# Shaping a minibinder against GspI

Our target was GspI, a type II secretion system protein from Gammaproteobacteria.

Target sequence: MTQSNGLLRDRSIALLAAQNQLAEFRLEGQLKAGMKTLDCDQGRLLLRCDQTLSAMAGSTMMRVNVRVSERERQGPPLARLETILGRPWVKPQ

Starting binder: MTEKEEQELLELIIIASQIYQDYIFKQAYKKYGKDDKKAQKFYLKKLRKYEKLQNKVLKEYGL

Here is the predicted structure of the unmutated complex.
């Protein structure tokens, strides 16, 4: 029976899920401040992604935070990523 | 797989995902840079297809 030894693996998988969520925001047509919760299963893990977008004062940029947790388990998040996103479509330089 | 081998594989997948996400972003602009809606549609289609493949690979390795 597996237990705590799989935490590192689970955190890495959750990080991948968070990374994918942030990549989808990169081209989101309109970013709106708010909170959103969605299922973001990855591999064998049943995951919940909690996304928080907040406006930055005096800016068109948004702060995006993604926290990933197991859907069926209470406790601290497995992973979180935070980034700052600007205009929804920016030409590569 | 050992725990070390699992971590090495996951690290590789994370890095490969970052590289591919950047690549398809640049490809979207290269192909449809004059039409933001087409570029966005192309990017999201490729991204989500990659995410499905990534999940399939994870499951094949028992992850």
């Amino acid at each position: 029976m597996t237990q705590s030894n799989g935490l590192l693996r689970d955190r890495s998988i959750a990080l991948l899920a968070a990374q994918n969520q942030l990549a989808e925001f990169r081209l989101e047509g309109q970013l709106k401040a708010g909170m959103k919760t969605l299922d973001c299963d990855q591999g064998r893990l049943l995951l919940r992604c909690d996304q928080t977008l907040s406006a930055m004062a005096g800016s068109t940029m948004m702060r995006v935070n993604v926290r990933v947790s197991e859907r069926e388990r209470q406790g601290p998040p497995l992973a979180r990523l935070e980034t700052i996103l600007g205009r929804p479509w920016v030409k590569p330089q | 797989m050992t725990e070390k081998e699992e971590q090495e594989l996951l690290e590789l997948i994370i890095i490969a995902s970052q590289i591919y996400q950047d690549y398809i972003f640049k490809q979207a602009y290269k192909k449809y840079g004059k039409d933001d809606k087409k570029a966005q549609k192309f990017y999201l289609k490729k991204l989500r297809k990659y995410e499905k493949l990534q999940n399939k690979v994870l499951k094949e390795y028992g992850l």

Every structure and binding effect here came from computational prediction, not measurement.

## Around the target's helix

In round one, introducing I14S, Y43I and L63Y into the binder weakened predicted binding. Serine hydrogen-bonded to target Q19 but gave up target L16, and I43 lost tyrosine's bond to the backbone of target A23. Those losses may have outweighed Y63's new contact with target I13. The starting design remained the incumbent, our best so far.

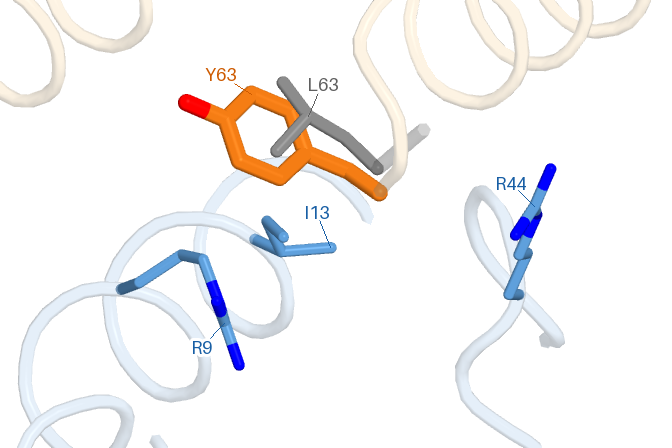
Binder L63Y beside target R9, I13 and R44, with the old side chain gray, the new one orange and target residues blue. The close-ups each come from a single predicted structure, whose polar contacts are dashed; the text goes by what most predictions agree on, which may be fewer bonds.

In round two's L47T, N55Q and L58S variant, modelled binding was far weaker, and no reliable complex emerged. The leucines had covered target A23, E24, Q42 and G43, so smaller polar replacements plausibly removed useful packing.

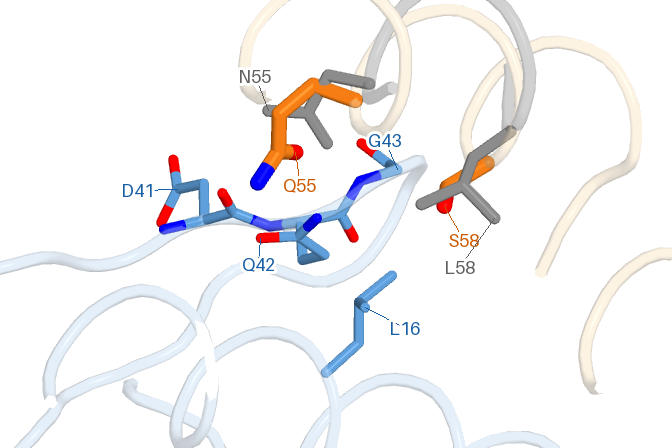
Binder N55Q and L58S, overlaid on the earlier pose, near target L16, D41, Q42 and G43.

With E3L, L10I and Q40Y adopted in round three, the target was predicted to be held more tightly. L3 settled against target N5, while I10 kept leucine's partners. Y40 traded a hydrogen bond to target L27's backbone for packing across target L27 and E28. Broader contact may explain the gain, and all three entered the incumbent.

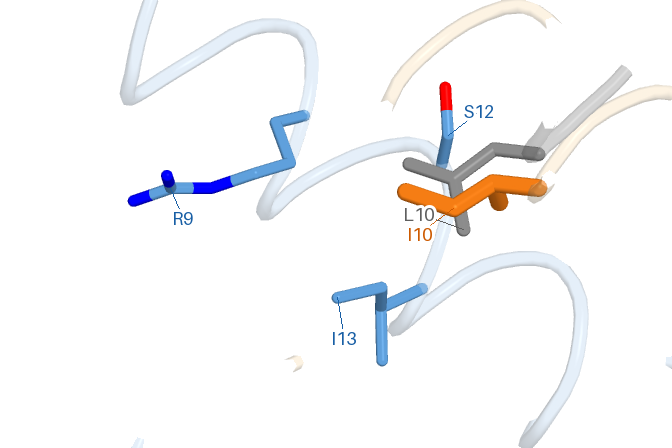
Binder L10I with target R9, S12 and I13.

Round four's mutant, D22G, K34Y and Q54F, was classified as sharply reducing predicted affinity. Its placement became uncertain. Previously, D22 had formed a salt bridge with target R26, and Q54 had hydrogen-bonded to target N20 and Q42. Neither replacement offered that chemistry, and glycine can also destabilize a helix.

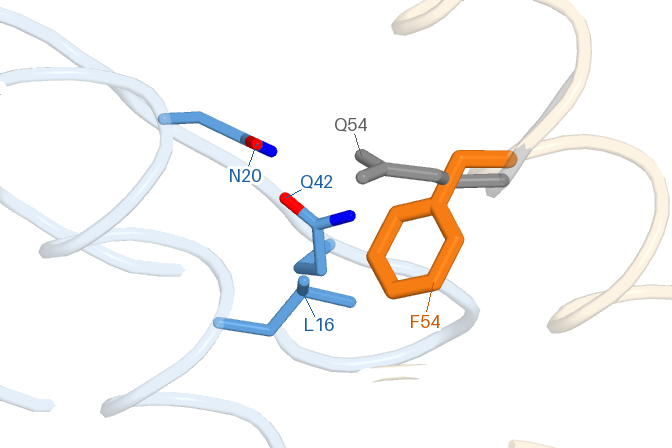
Binder Q54F, overlaid on the earlier pose, near target L16, N20 and Q42.

Think of round five, I14Q, D22K and L58M, as neutral for predicted binding. Q14 left target L16 and Q19 for target S12's backbone, and K22 lost the salt bridge. M58 reached target I13 and L16, perhaps compensating. The incumbent stayed, but that bridge looked dispensable.

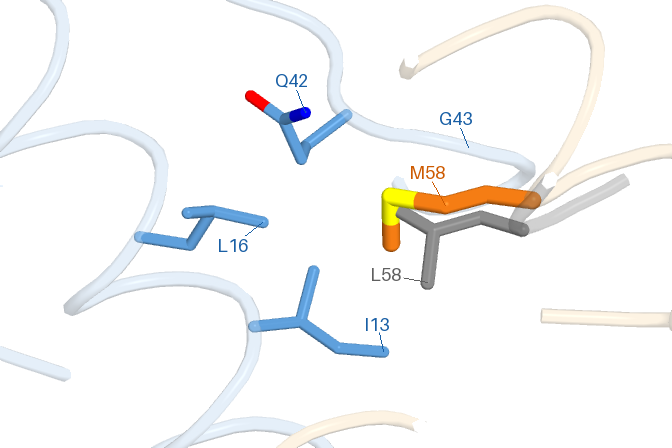
Binder L58M with target I13, L16, Q42 and G43.

When round six introduced Q7W, Y40A and L58F, predicted binding weakened greatly, leaving no trustworthy arrangement. Q7 had hydrogen-bonded to target S12, Y40 had covered target L27 and E28, and L58 had rested on target Q42 and G43. The new rings may have crowded their sites, while alanine offered little surface.

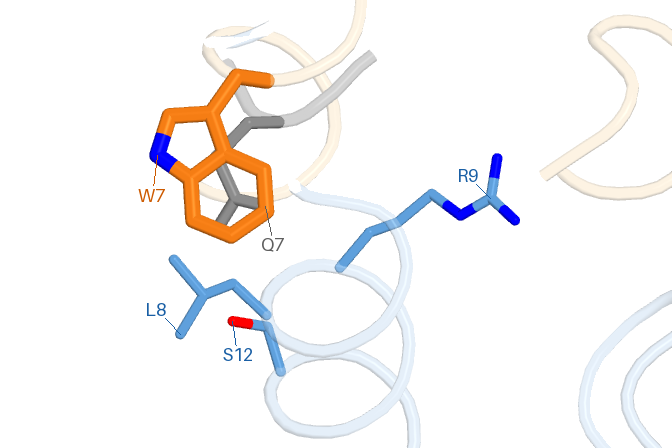
Binder Q7W with target L8, R9 and S12.

In round seven's L3H, I10N and G62W variant, computed binding was much weaker, and the binder could not be placed reliably. Asparagine probably suited I10's packing site on target R9, S12 and I13 poorly. Tryptophan may also have strained the loop where G62's backbone had bonded to target R44.

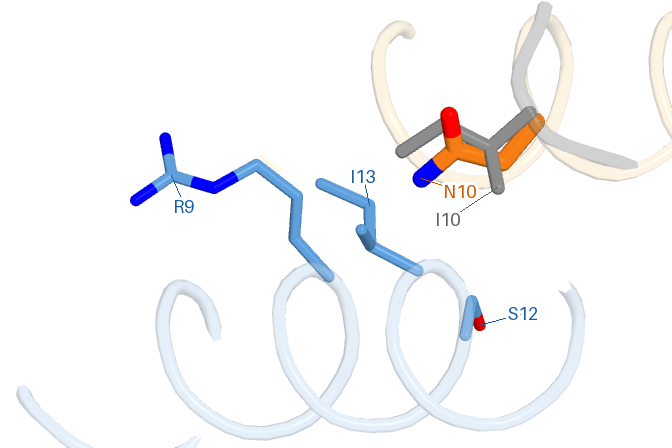
Binder I10N, overlaid on the earlier pose, near target R9, S12 and I13.

## The flanks near target L27 and R9

Once round eight adopted Y20K, Y29L and D36M, the modelled grip tightened. Binder positions 29 and 36 both left target W89: L29 lay against target L27, which M36 only grazed. Position 20 had no lasting contact either way, while binder S17 gained a hydrogen bond to target Q19. The binder may have seated better along the helix, and this became the incumbent.

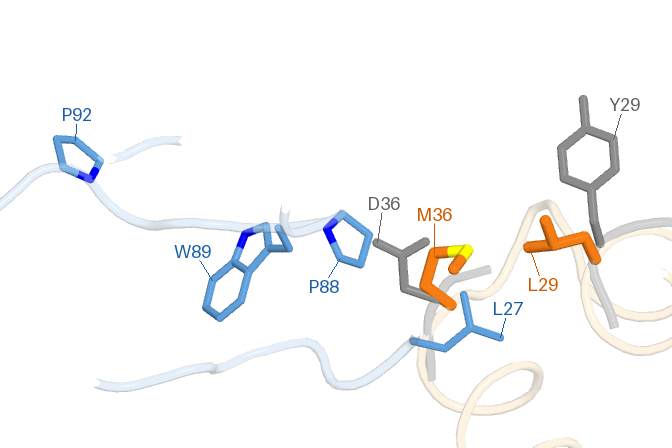
Binder D36M and Y29L with target L27, P88, W89 and P92.

Round nine's mutant, E6D, I14Y and L63Y, fell in the strongly affinity-reducing class by prediction, with no dependable complex. Shorter aspartate might have missed E6's salt bridge to target R9. The tyrosines might have crowded I14's site on target S12 and L16, or L63's beside target R9.

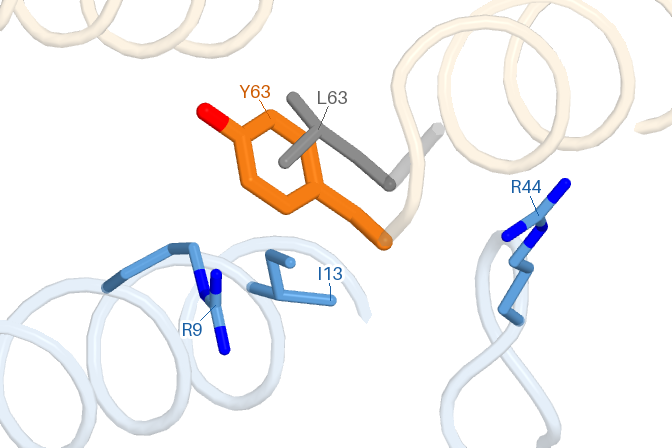
Binder L63Y, overlaid on the earlier pose, near target R9, I13 and R44.

Think of round ten's L12G, E51Q and K59N as a predicted draw, which left the incumbent standing. Q51 kept touching target N20 and removed a negative charge near target E24, with no evident benefit. N59 still met target G43, and binder position 12 stayed out of steady contact.

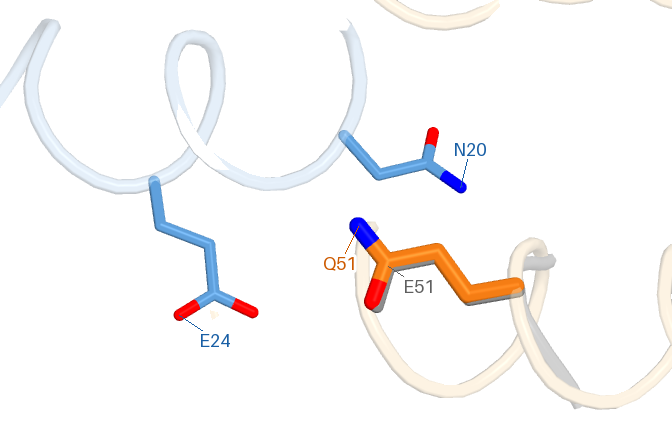
Binder E51Q with target N20 and E24.

When Q7L, Y40Q and L44I went in for round eleven, predicted binding stayed about the same. L7 retained target L8 but lost glutamine's hydrogen bonds. Q40 recovered its bond to target L27's backbone, and I44 still touched target E24. None was kept, though neither Q7's bonds nor Y40's ring appeared essential.

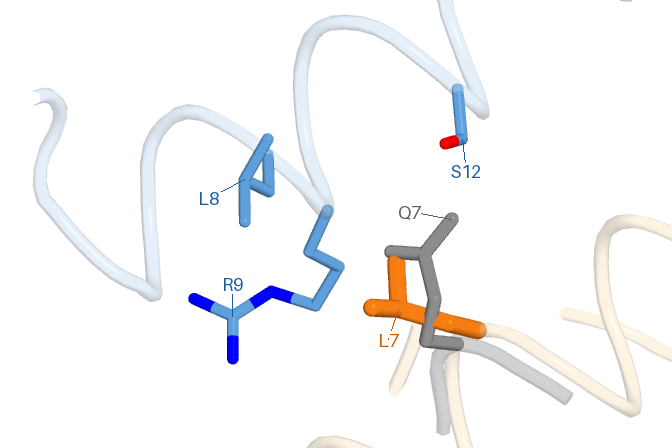
Binder Q7L with target L8, R9 and S12.

In round twelve's L3H, L29T and Y40N variant, modelled binding roughly matched the incumbent's, so nothing carried forward. H3 only brushed target N5, and N40 lost target E28, but both T29 and N40 still met target L27. These flanks apparently accepted polar side chains.

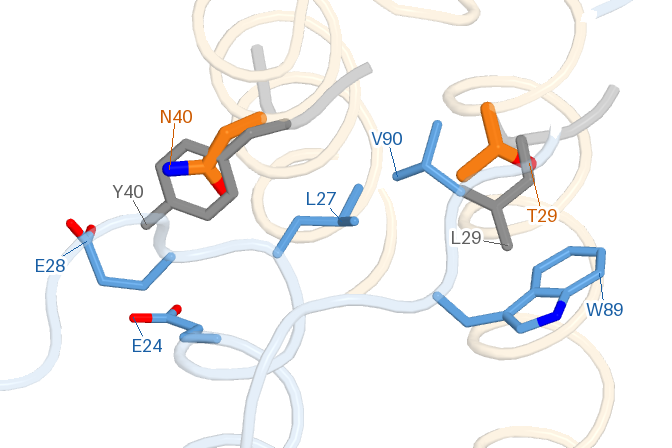
Binder Y40N and L29T with target E24, L27, E28, W89 and V90.

## The polar middle and the neighboring loop

With E6G, L47F and E51F adopted in round thirteen, the target was expected to be held far more weakly. G6 lost target R9, F47 kept only target A23, and F51 lay on target N20 and E24. Binder I14, S17 and Q18 all lost hydrogen bonds to target Q19, suggesting a disturbance beyond the substituted sites.

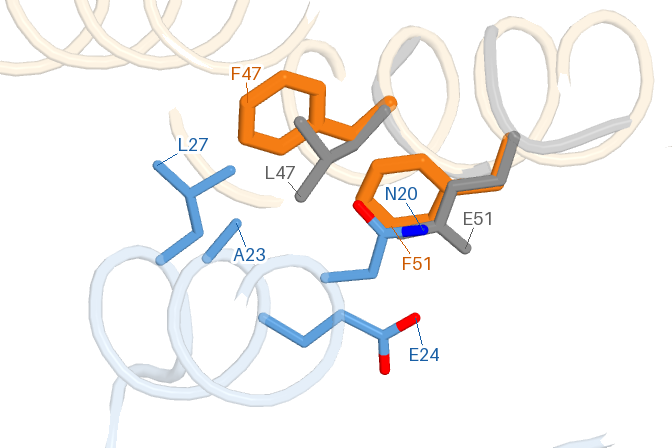
Binder E51F and L47F with target N20, A23, E24 and L27.

Round fourteen's mutant, L3D, F25H and N55Q, was predicted to be affinity-neutral and was not kept. D3 added a hydrogen bond to target N5, H25 stayed on target R26 and L27, and Q55 preserved the bonds to target Q42 and G43. Binder E6 lost its salt bridge without an evident net cost.

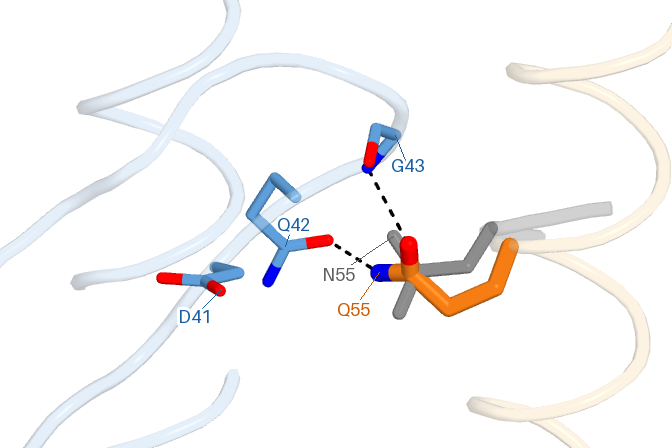
Binder N55Q with target D41, Q42 and G43.

Think of round fifteen's I14M, A39F and K59R as a large downgrade to predicted binding. M14 exchanged target S12 for target L15, F39 leaned on target L27 as binder L29 lost it, and R59 added a bond to target G43's backbone. These contacts did not readily explain so large a drop.

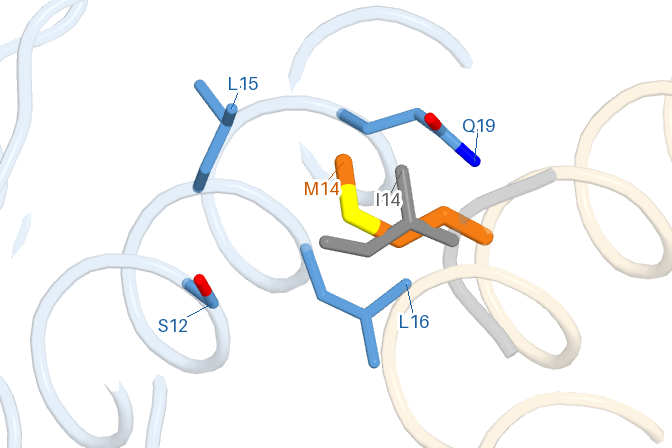
Binder I14M with target S12, L15, L16 and Q19.

Introducing Q7M, Q54H and L58I in round sixteen weakened computed binding severely, and the docking became uncertain. The glutamines had supplied hydrogen bonds around target S12, N20 and Q42. Histidine's ring and isoleucine's branch near the backbone may have fitted poorly beside target Q42, though no single cause was isolated.

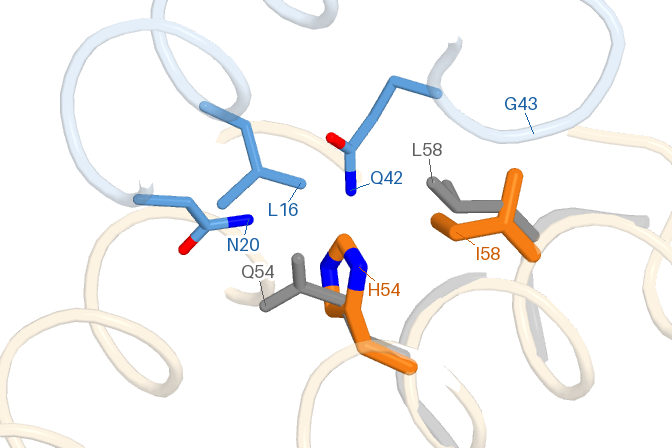
Binder Q54H and L58I, overlaid on the earlier pose, near target L16, N20, Q42 and G43.

In round seventeen's L44R, R48H and Q54M variant, predicted binding was about as strong as before, and the incumbent stood. R44 took over the salt bridge to target E24, with which H48 now hydrogen-bonded. M54 made no lasting contact, so losing Q54's bonds alone probably did not explain the earlier collapses.

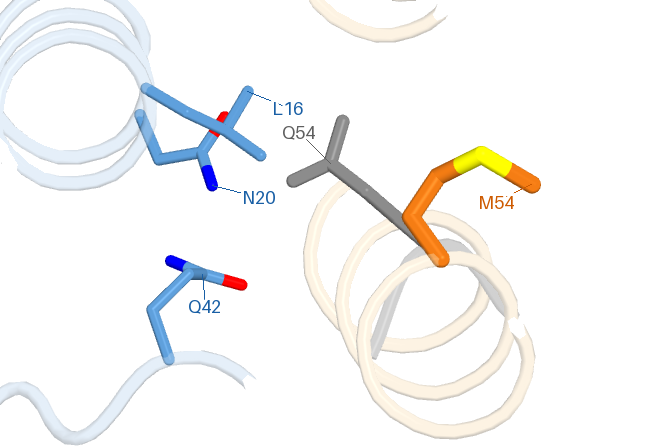
Binder Q54M with target L16, N20 and Q42.

With Q7Y, Q21N and E51S adopted in round eighteen, the predicted hold was far weaker, with no credible bound arrangement. Q21 and E51 had both reached target N20, which shorter side chains might have missed. Tyrosine may also have been too bulky beside target L8 and S12.

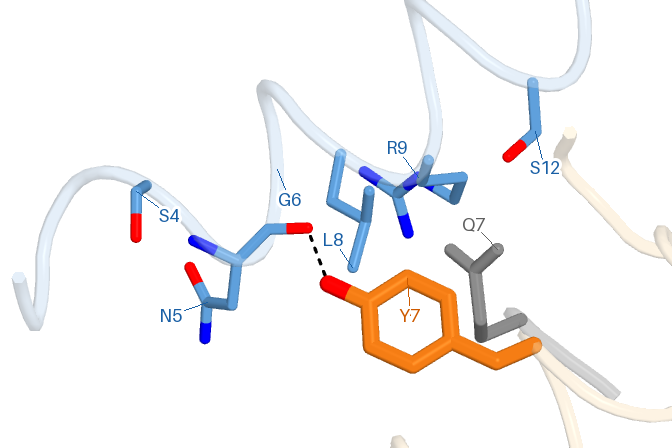
Binder Q7Y with target S4, N5, G6, L8, R9 and S12.

## The whole interface

The best design came from round eight and carried E3L, L10I, Y20K, Y29L, D36M and Q40Y. It was predicted to bind far better than the start, with a confidently modelled interface.

Final binder: MTLKEEQELIELIIIASQIKQDYIFKQALKKYGKDMKKAYKFYLKKLRKYEKLQNKVLKEYGL

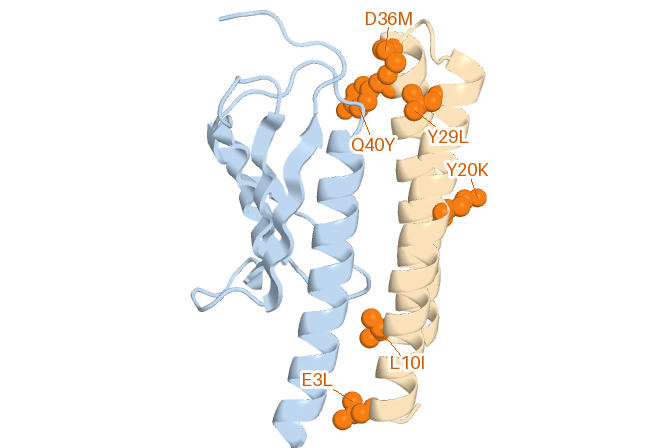
The final complex, with the target pale blue, the binder pale orange and side chains changed from the start as orange spheres.

So what did GspI want? The predictions favored aliphatic binder residues at 10, 13 and 14 along target R9 to L16, followed by hydrogen-bonding S17, Q18 and Q21 facing target Q19 and N20. Binder F25, L29, Y40 and Y43 surrounded target L27, although the first three tolerated polar replacements. At target Q42 and G43, the predictions accepted an amide at binder position 55 and leucine or methionine at 58. Binder E6, D22 and R48 complemented target R9, R26 and E24, but no individual salt bridge looked indispensable.

The predictions disfavored variants with aromatic rings at binder positions 7, 14, 39, 47, 51, 54, 58, 62 or 63, or with short polar residues at 10, 21 or 58. Because substitutions always came in groups, those warnings applied to combinations, and each position's share remained an inference.